# Editing a nanobody against a Bacillales SCP2 protein

The target was an SCP2 sterol-binding domain-containing protein from Bacillales.

Target sequence: MSVREEFQNLIEKVKANPEHIDGMECVYQFDVSGEDEGTYVIELSEGNITYNEGEVDNPSCTIQLSSKNLIKLMHGNLNATTAFMMGKLKVKGNLSLAMKLEATLKKYQ

Starting nanobody, numbered sequentially along its chain: EVQLVESGGGLVKPGGSLRLSCAASGFTFRAIISAWFRQAPGKEREFVSKITEDGSTDYADSVKGRFTISRDNAKNSLYLQMNSLRAEDTAVYYCARTHERNWLWRLIWGQGTLVTVSS

Predicted starting complex, target first:
Amino acid sequence: MSVREEFQNLIEKVKANPEHIDGMECVYQFDVSGEDEGTYVIELSEGNITYNEGEVDNPSCTIQLSSKNLIKLMHGNLNATTAFMMGKLKVKGNLSLAMKLEATLKKYQ
Amino acid sequence: EVQLVESGGGLVKPGGSLRLSCAASGFTFRAIISAWFRQAPGKEREFVSKITEDGSTDYADSVKGRFTISRDNAKNSLYLQMNSLRAEDTAVYYCARTHERNWLWRLIWGQGTLVTVSS
Repeated sequence: MSVREEFQNLIEKVKANPEHIDGMECVYQFDVSGEDEGTYVIELSEGNITYNEGEVDNPSCTIQLSSKNLIKLMHGNLNATTAFMMGKLKVKGNLSLAMKLEATLKKYQ
Repeated sequence: EVQLVESGGGLVKPGGSLRLSCAASGFTFRAIISAWFRQAPGKEREFVSKITEDGSTDYADSVKGRFTISRDNAKNSLYLQMNSLRAEDTAVYYCARTHERNWLWRLIWGQGTLVTVSS
């Protein structure tokens, strides 16, 4: 399944049940390497999720990782703390939001 | 430059206890994530426990109920209380802390302290 398809699946899950993103006001940028390399952006605001491709100015958090690790993260199969500590992902900006993202994604599994 | 110094490792019999300490030297800093990892011979370094800035804790299933992470922010120190130790807990234990410089989050690792659990 492609990275774009994984984001579309996430969008559908969030729209069907937005309660797990209540109170989240942030913009996540994902710099994905490997298969489906590209820049993907998710905005969470007022219980809504917005998806875009391409860079944005001043994201709340930029997460840099491989496509394989992104898919694991989205399926709740990647411990983000371990991945960050072992150099499998990099974080720019708000690290606490990166940790919150992992917890939130697990709720949509 | 901030450095992390672990202490408290040693040889202990199964069922025993040890308390590990990790002190930062240099400047005081706030850590979003402070963690303990361990590495047994021939294995990858594995997660043991973390404590976040807000005080939330998390543990690997293999140590849950036996190990307790704690922190003293005023002393810039991290602790791991290890109880009911087992042979499989034998490893080099590393503390780690997040550090931000120039808008990028980086890792600071200690050099490790050896814990040996043997009869």

All structures and outcomes described here were predicted by computation, and none was measured in an experiment.

## Step 1: I32Q and L104Y

Combining I32Q in CDR1 with L104Y in CDR3 gave a predicted loss against the starting design. Both edits replaced an aliphatic side chain with one able to form hydrogen bonds. Neither design could be placed reliably on the target, so contacts could not explain the result. The starting sequence remained the working design.

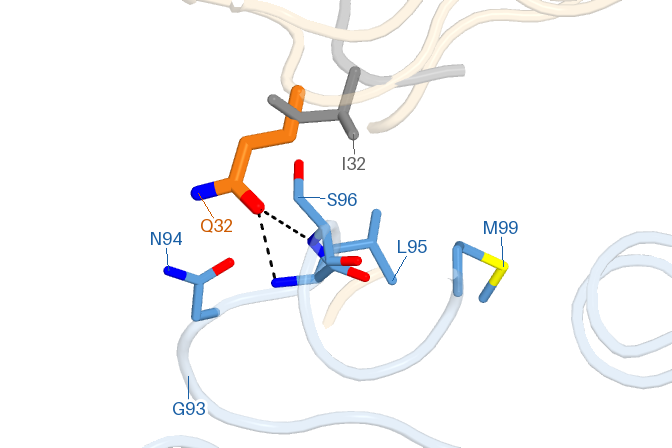
I32Q is shown near target Leu95, Ser96 and Met99, with the old side chain in gray, the new one in orange and target residues in blue. Only one of the repeated predictions is pictured each time, with dashes for its possible hydrogen bonds; the discussion ignores those that don't recur across predictions.

## Step 2: A35R and K50R

With A35R in CDR1 and K50R in CDR2, the modelled interaction got weaker. The first edit added bulk and positive charge, while the second enlarged an already positive side chain. The binding orientation remained uncertain, and the loss could not be assigned to either arginine. Both edits were dropped.

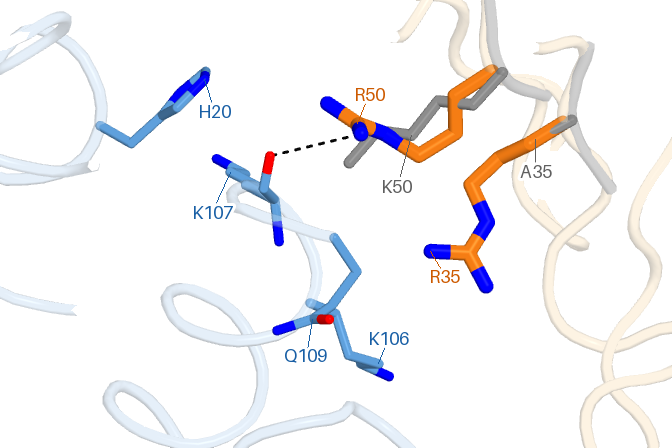
K50R and A35R are shown with target His20, Lys106, Lys107 and Gln109, with the old binder laid onto the new pose.

## Step 3: L104E

L104E was predicted to be tolerated, with no clear change. It exchanged a hydrophobic CDR3 residue for a negatively charged one, but the binder still had no well-defined position from which to read contacts. The working design stayed as it was.

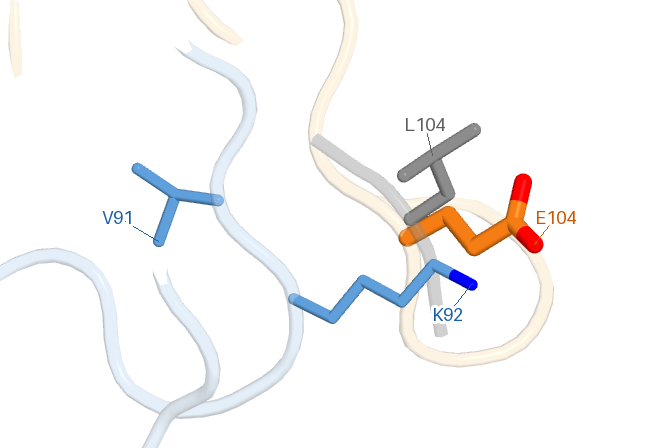
L104E is shown beside target Val91 and Lys92.

## Step 4: A31S and L104E

Pairing A31S in CDR1 with L104E produced a predicted gain, and both edits entered the working design. The binder could now be placed on the target. Its Glu104 grazed the target strand at Lys90, Val91 and Lys92, where a negative charge may have suited the lysines, while its Ser31 made no consistent contact. Since L104E alone had been neutral, the serine appeared to matter, either independently or together with the glutamate. The contacts did not reveal how.

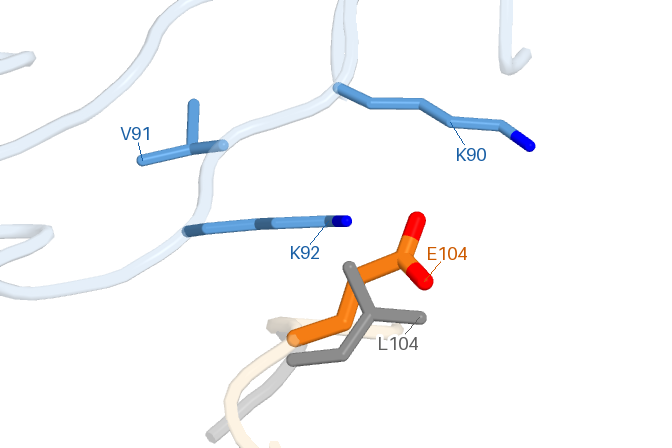
L104E is shown with target Lys90, Val91 and Lys92.

## Step 5: E53Q

Predicted affinity was lower after E53Q in CDR2. Binder Glu53 had made only marginal contact with target Ser96, yet with the similarly sized, neutral glutamine the binder's placement became uncertain again. The charge may have helped, although so light a contact did not explain the loss. Glutamate was retained.

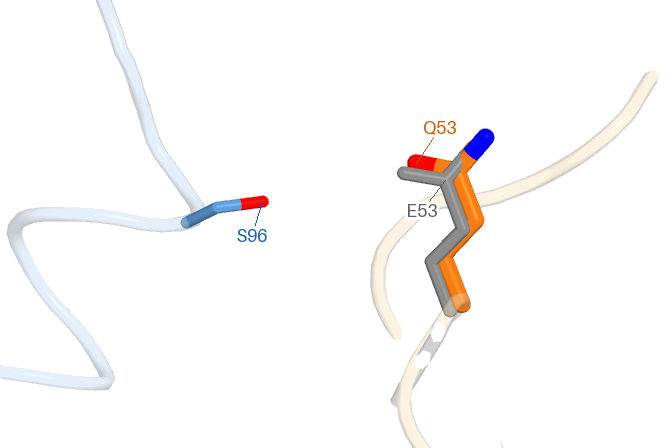
E53Q is shown next to target Ser96.

## Step 6: T98S

The CDR3 edit T98S was predicted to be damaging. Binder Thr98 had rested against target Leu95, and with serine no dependable binding orientation remained. Serine keeps threonine's hydroxyl but lacks its methyl group, so this version of the binder may have depended on that small hydrophobic contact. The working design kept threonine.

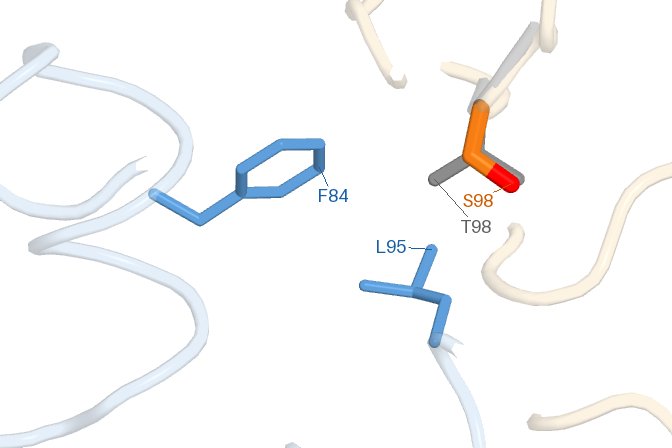
T98S is shown with target Phe84 and Leu95.

## Step 7: L107A

L107A in CDR3 brought a large predicted gain and was carried forward. Binder Leu107 had lain against target Phe84 and Met85, whereas alanine reached only Met85. New contacts nevertheless formed elsewhere: binder Phe37 met target Thr82, binder Arg45 met target Met86, and binder Ala96 met target Met85. Binder Ile32 lost its contact with target Ser96.

The leucine had probably acted as a spacer, holding the target helix away from the body of the nanobody. On that reading, a smaller side chain gave up a local contact but allowed a broader fit that included the framework.

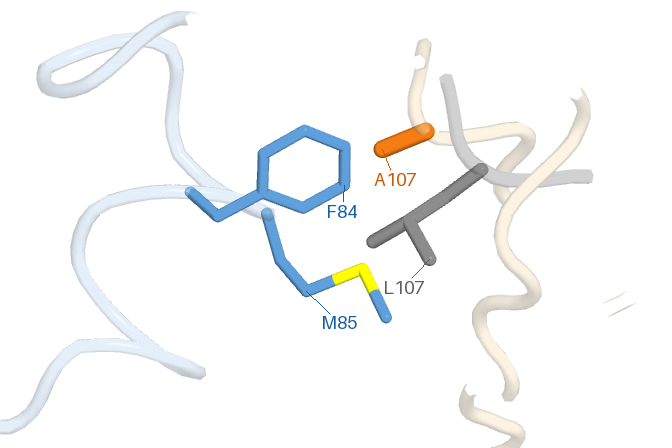
L107A is shown against target Phe84 and Met85.

## Step 8: R106L

R106L left the modelled interaction essentially unchanged. Arginine and leucine at this CDR3 position both only brushed target Phe84. The side chain probably lay too far toward the edge of the interface for its charge or hydrophobicity to matter much. The edit was not adopted.

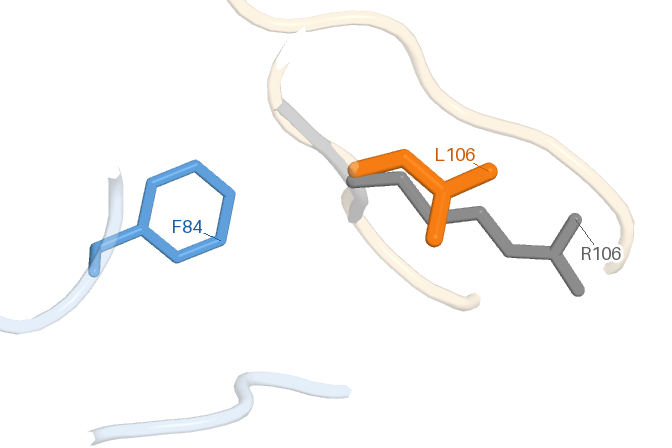
R106L is shown near target Phe84.

## Step 9: W103Y

Predicted affinity stayed about the same with W103Y in CDR3. The backbone of binder Trp103 had formed a hydrogen bond with the backbone of target Gly93, while tyrosine made only glancing contact with target Val91, Lys92 and Gly93. Neither ring was seated against the target, which may explain why they were interchangeable, and even losing the hydrogen bond carried no evident cost. The working design was unchanged.

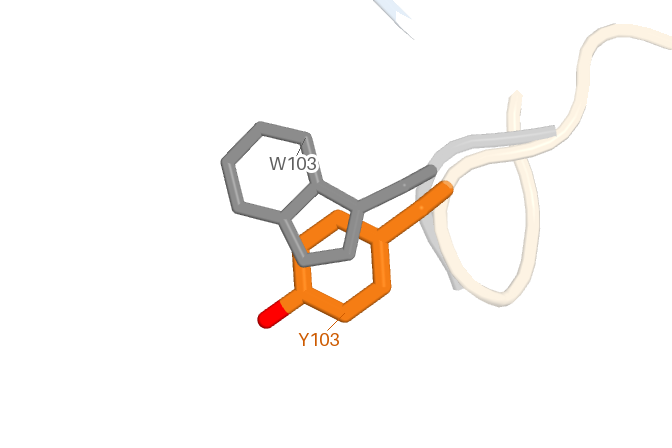
W103Y is shown with no target residue close enough to be drawn.

## Step 10: I33H

The CDR1 edit I33H made the modelled interaction much weaker. Binder Ile33 had sat among target Met85, Leu95 and Met99, and histidine kept the latter two contacts but lost Met85. A flat, polar ring was probably a poor substitute for a branched aliphatic side chain in this hydrophobic patch. The edit was discarded.

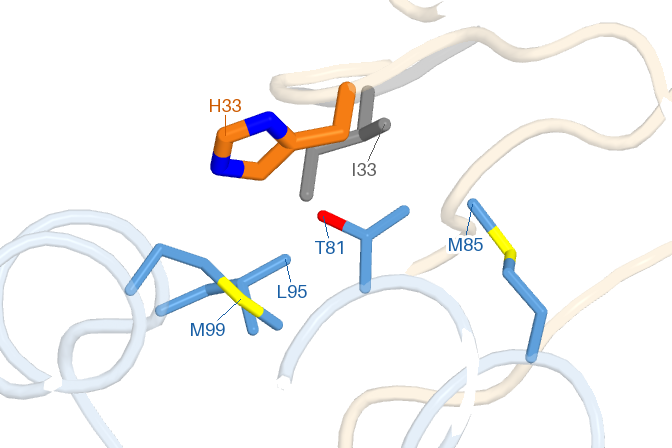
I33H is shown among target Thr81, Met85, Leu95 and Met99.

## Step 11: E104W and A107M

Together, E104W and A107M caused a large predicted loss, and neither was kept. Binder Glu104 had rested on target Lys92, and tryptophan extended that contact to target Gln64, Lys90 and Val91. Binder Met107 reached target Phe84 as well as Met85, as leucine once had.

Elsewhere, binder Arg45 parted from target Met86, binder Ala96 parted from target Met85, and binder Trp109 lost its hydrogen bond to the Met85 backbone. This partial reversal of step 7 suggested that bulk at position 107 again held the helix away, although the two edits were not tested separately.

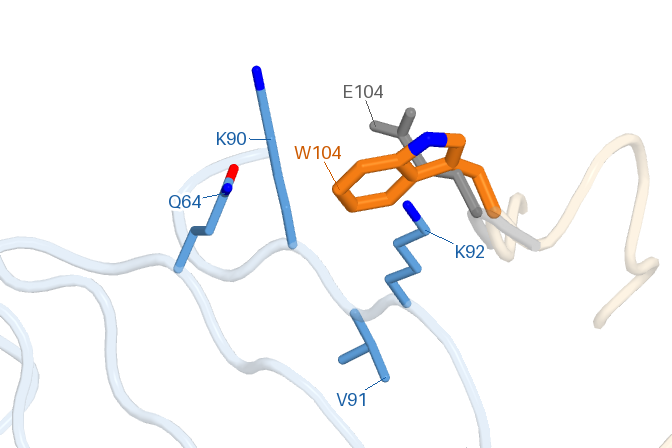
E104W is shown with target Gln64, Lys90, Val91 and Lys92.

## Step 12: W105F

W105F in CDR3 lowered predicted affinity. Binder Trp105 had nestled against target Phe84, Val91 and Leu95, with a backbone-to-backbone hydrogen bond to Val91 and a further hydrogen bond to the backbone of target Gly93. Phenylalanine preserved only the contacts with Phe84 and Leu95. Its smaller ring lacks the indole NH, so both reach and hydrogen bonding probably favored tryptophan, which was retained.

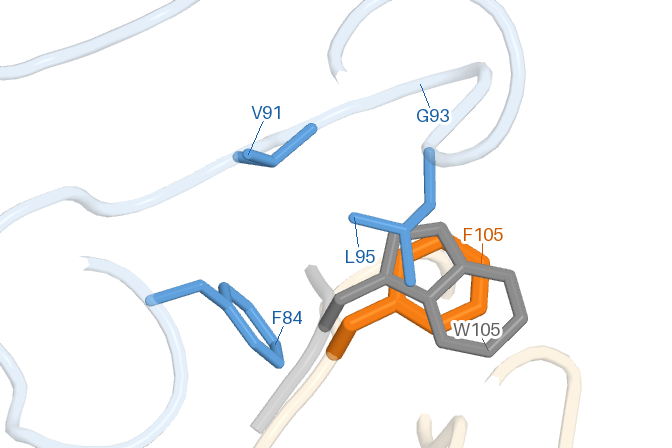
W105F is shown with target Phe84, Val91, Gly93 and Leu95.

## Step 13: T98I and R106S

The combination of T98I and R106S was predicted to be strongly damaging. Binder Thr98 had contacted target Phe84, Met85 and Leu95, but isoleucine lost Leu95. Binder Ser106, like the arginine before it, only skimmed Phe84. Binder Ile33 also lost target Met85, and a new salt bridge between binder Glu104 and target Lys92 did not compensate. Crowding at position 98 was a plausible cause, but a contribution from R106S could not be excluded. Both edits were set aside.

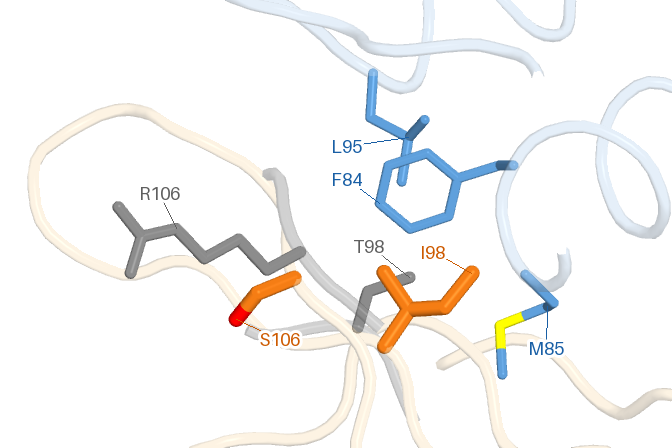
T98I and R106S are shown with target Phe84, Met85 and Leu95.

## Step 14: T98M

T98M led to a large predicted loss and was not adopted. Methionine kept threonine's contacts with target Phe84 and Leu95 but lost Met85. Although these neighbors were hydrophobic, a longer hydrophobic side chain did not suit the site. As in step 13, space may have been too tight, or removal of the hydroxyl may have mattered.

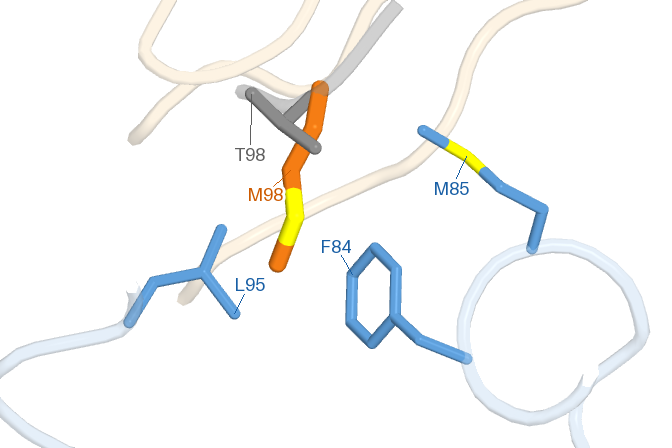
T98M is shown beside target Phe84, Met85 and Leu95.

## Step 15: I33Y

With I33Y, predicted affinity was far lower. Tyrosine touched target Met85, Leu95 and Met99 just as isoleucine had, so the contacts alone did not account for the result. Taken with I33H, it suggested that this patch accommodated a compact aliphatic group better than a ring carrying polar atoms. Isoleucine stayed in the working design.

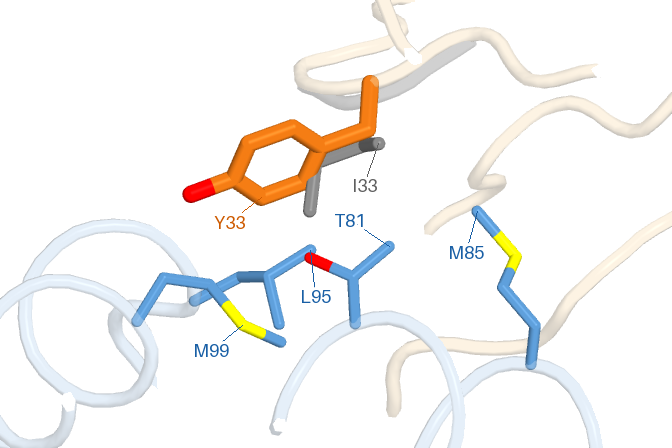
I33Y is shown among target Thr81, Met85, Leu95 and Met99.

## Step 16: W103G

W103G was predicted to be advantageous and joined the working design. Glycine kept the same backbone hydrogen bond to target Gly93 that tryptophan had made, and no new contact explained the gain. Consistent with step 9, the aromatic ring appeared dispensable. Glycine allows backbone angles that other residues disfavor, which may have let CDR3 lie along the target with less strain.

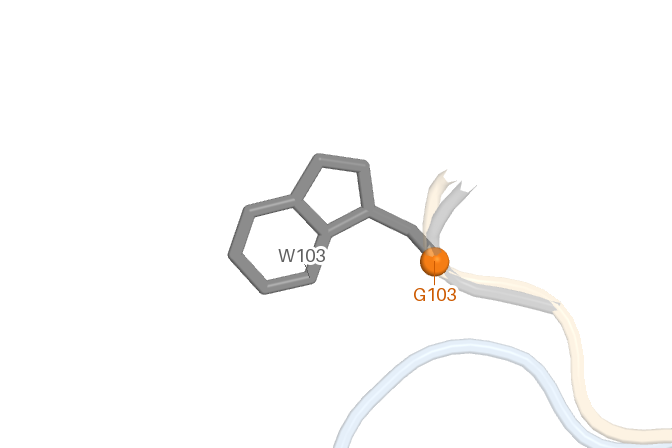
W103G is shown without target residues, as none lay close enough to be drawn.

## Step 17: T98S

When T98S was made again, the modelled interaction got stronger, and the edit was kept. Binder Thr98 had contacted target Phe84, Met85 and Leu95, whereas serine touched only Phe84. Binder Phe37, in the framework, gained a contact with target Met86.

The same edit had given a predicted loss in step 6, before L107A and W103G were present. Once the framework engaged the target helix, threonine's methyl group may no longer have been needed, and its removal may have allowed a closer fit. That interpretation also agreed with the losses seen with larger residues here.

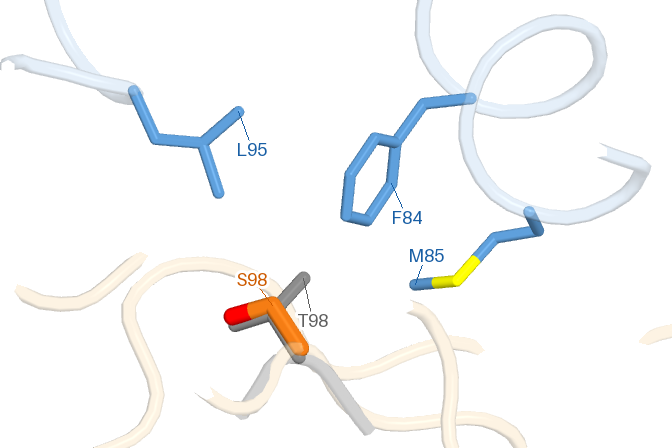
T98S is shown with target Phe84, Met85 and Leu95.

## The final design and what the predictions favored

The best design was the product of step 17 and carried A31S, T98S, W103G, L104E and L107A. It showed a large predicted gain over the starting nanobody, and its interface was modelled with confidence.

Final sequence: EVQLVESGGGLVKPGGSLRLSCAASGFTFRSIISAWFRQAPGKEREFVSKITEDGSTDYADSVKGRFTISRDNAKNSLYLQMNSLRAEDTAVYYCARSHERNGEWRAIWGQGTLVTVSS

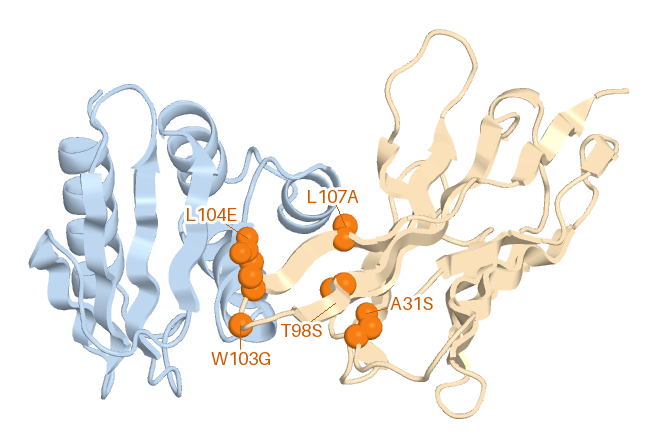
The whole final complex is shown with the target in pale blue, the binder in pale orange and the side chains that differ from the start as orange spheres.

The predictions favored a binder that covered the hydrophobic surface formed by target Phe84, Met85, Met86, Leu95 and Met99. Two binder residues appeared to anchor it: the aliphatic Ile33, and Trp105, which combined a broad ring with hydrogen bonds to the target backbone. Around them, binder Phe37, Arg45, Phe47, Lys50, Ala96 and Trp109 engaged the target helix from Thr81 to Met86, and binder Ile32 lay against target Leu95 and Ser96.

Elsewhere in CDR3, the predictions mostly favored small residues: alanine at 107, glycine at 103 and, with those in place, serine at 98. Glutamate at binder position 104 was compatible with target Lys92, while position 106 accepted either arginine or leucine. The changes to avoid, according to the predictions, were polar rings at binder position 33, phenylalanine at 105, glutamine at 53, and bulky side chains at 98 or 107.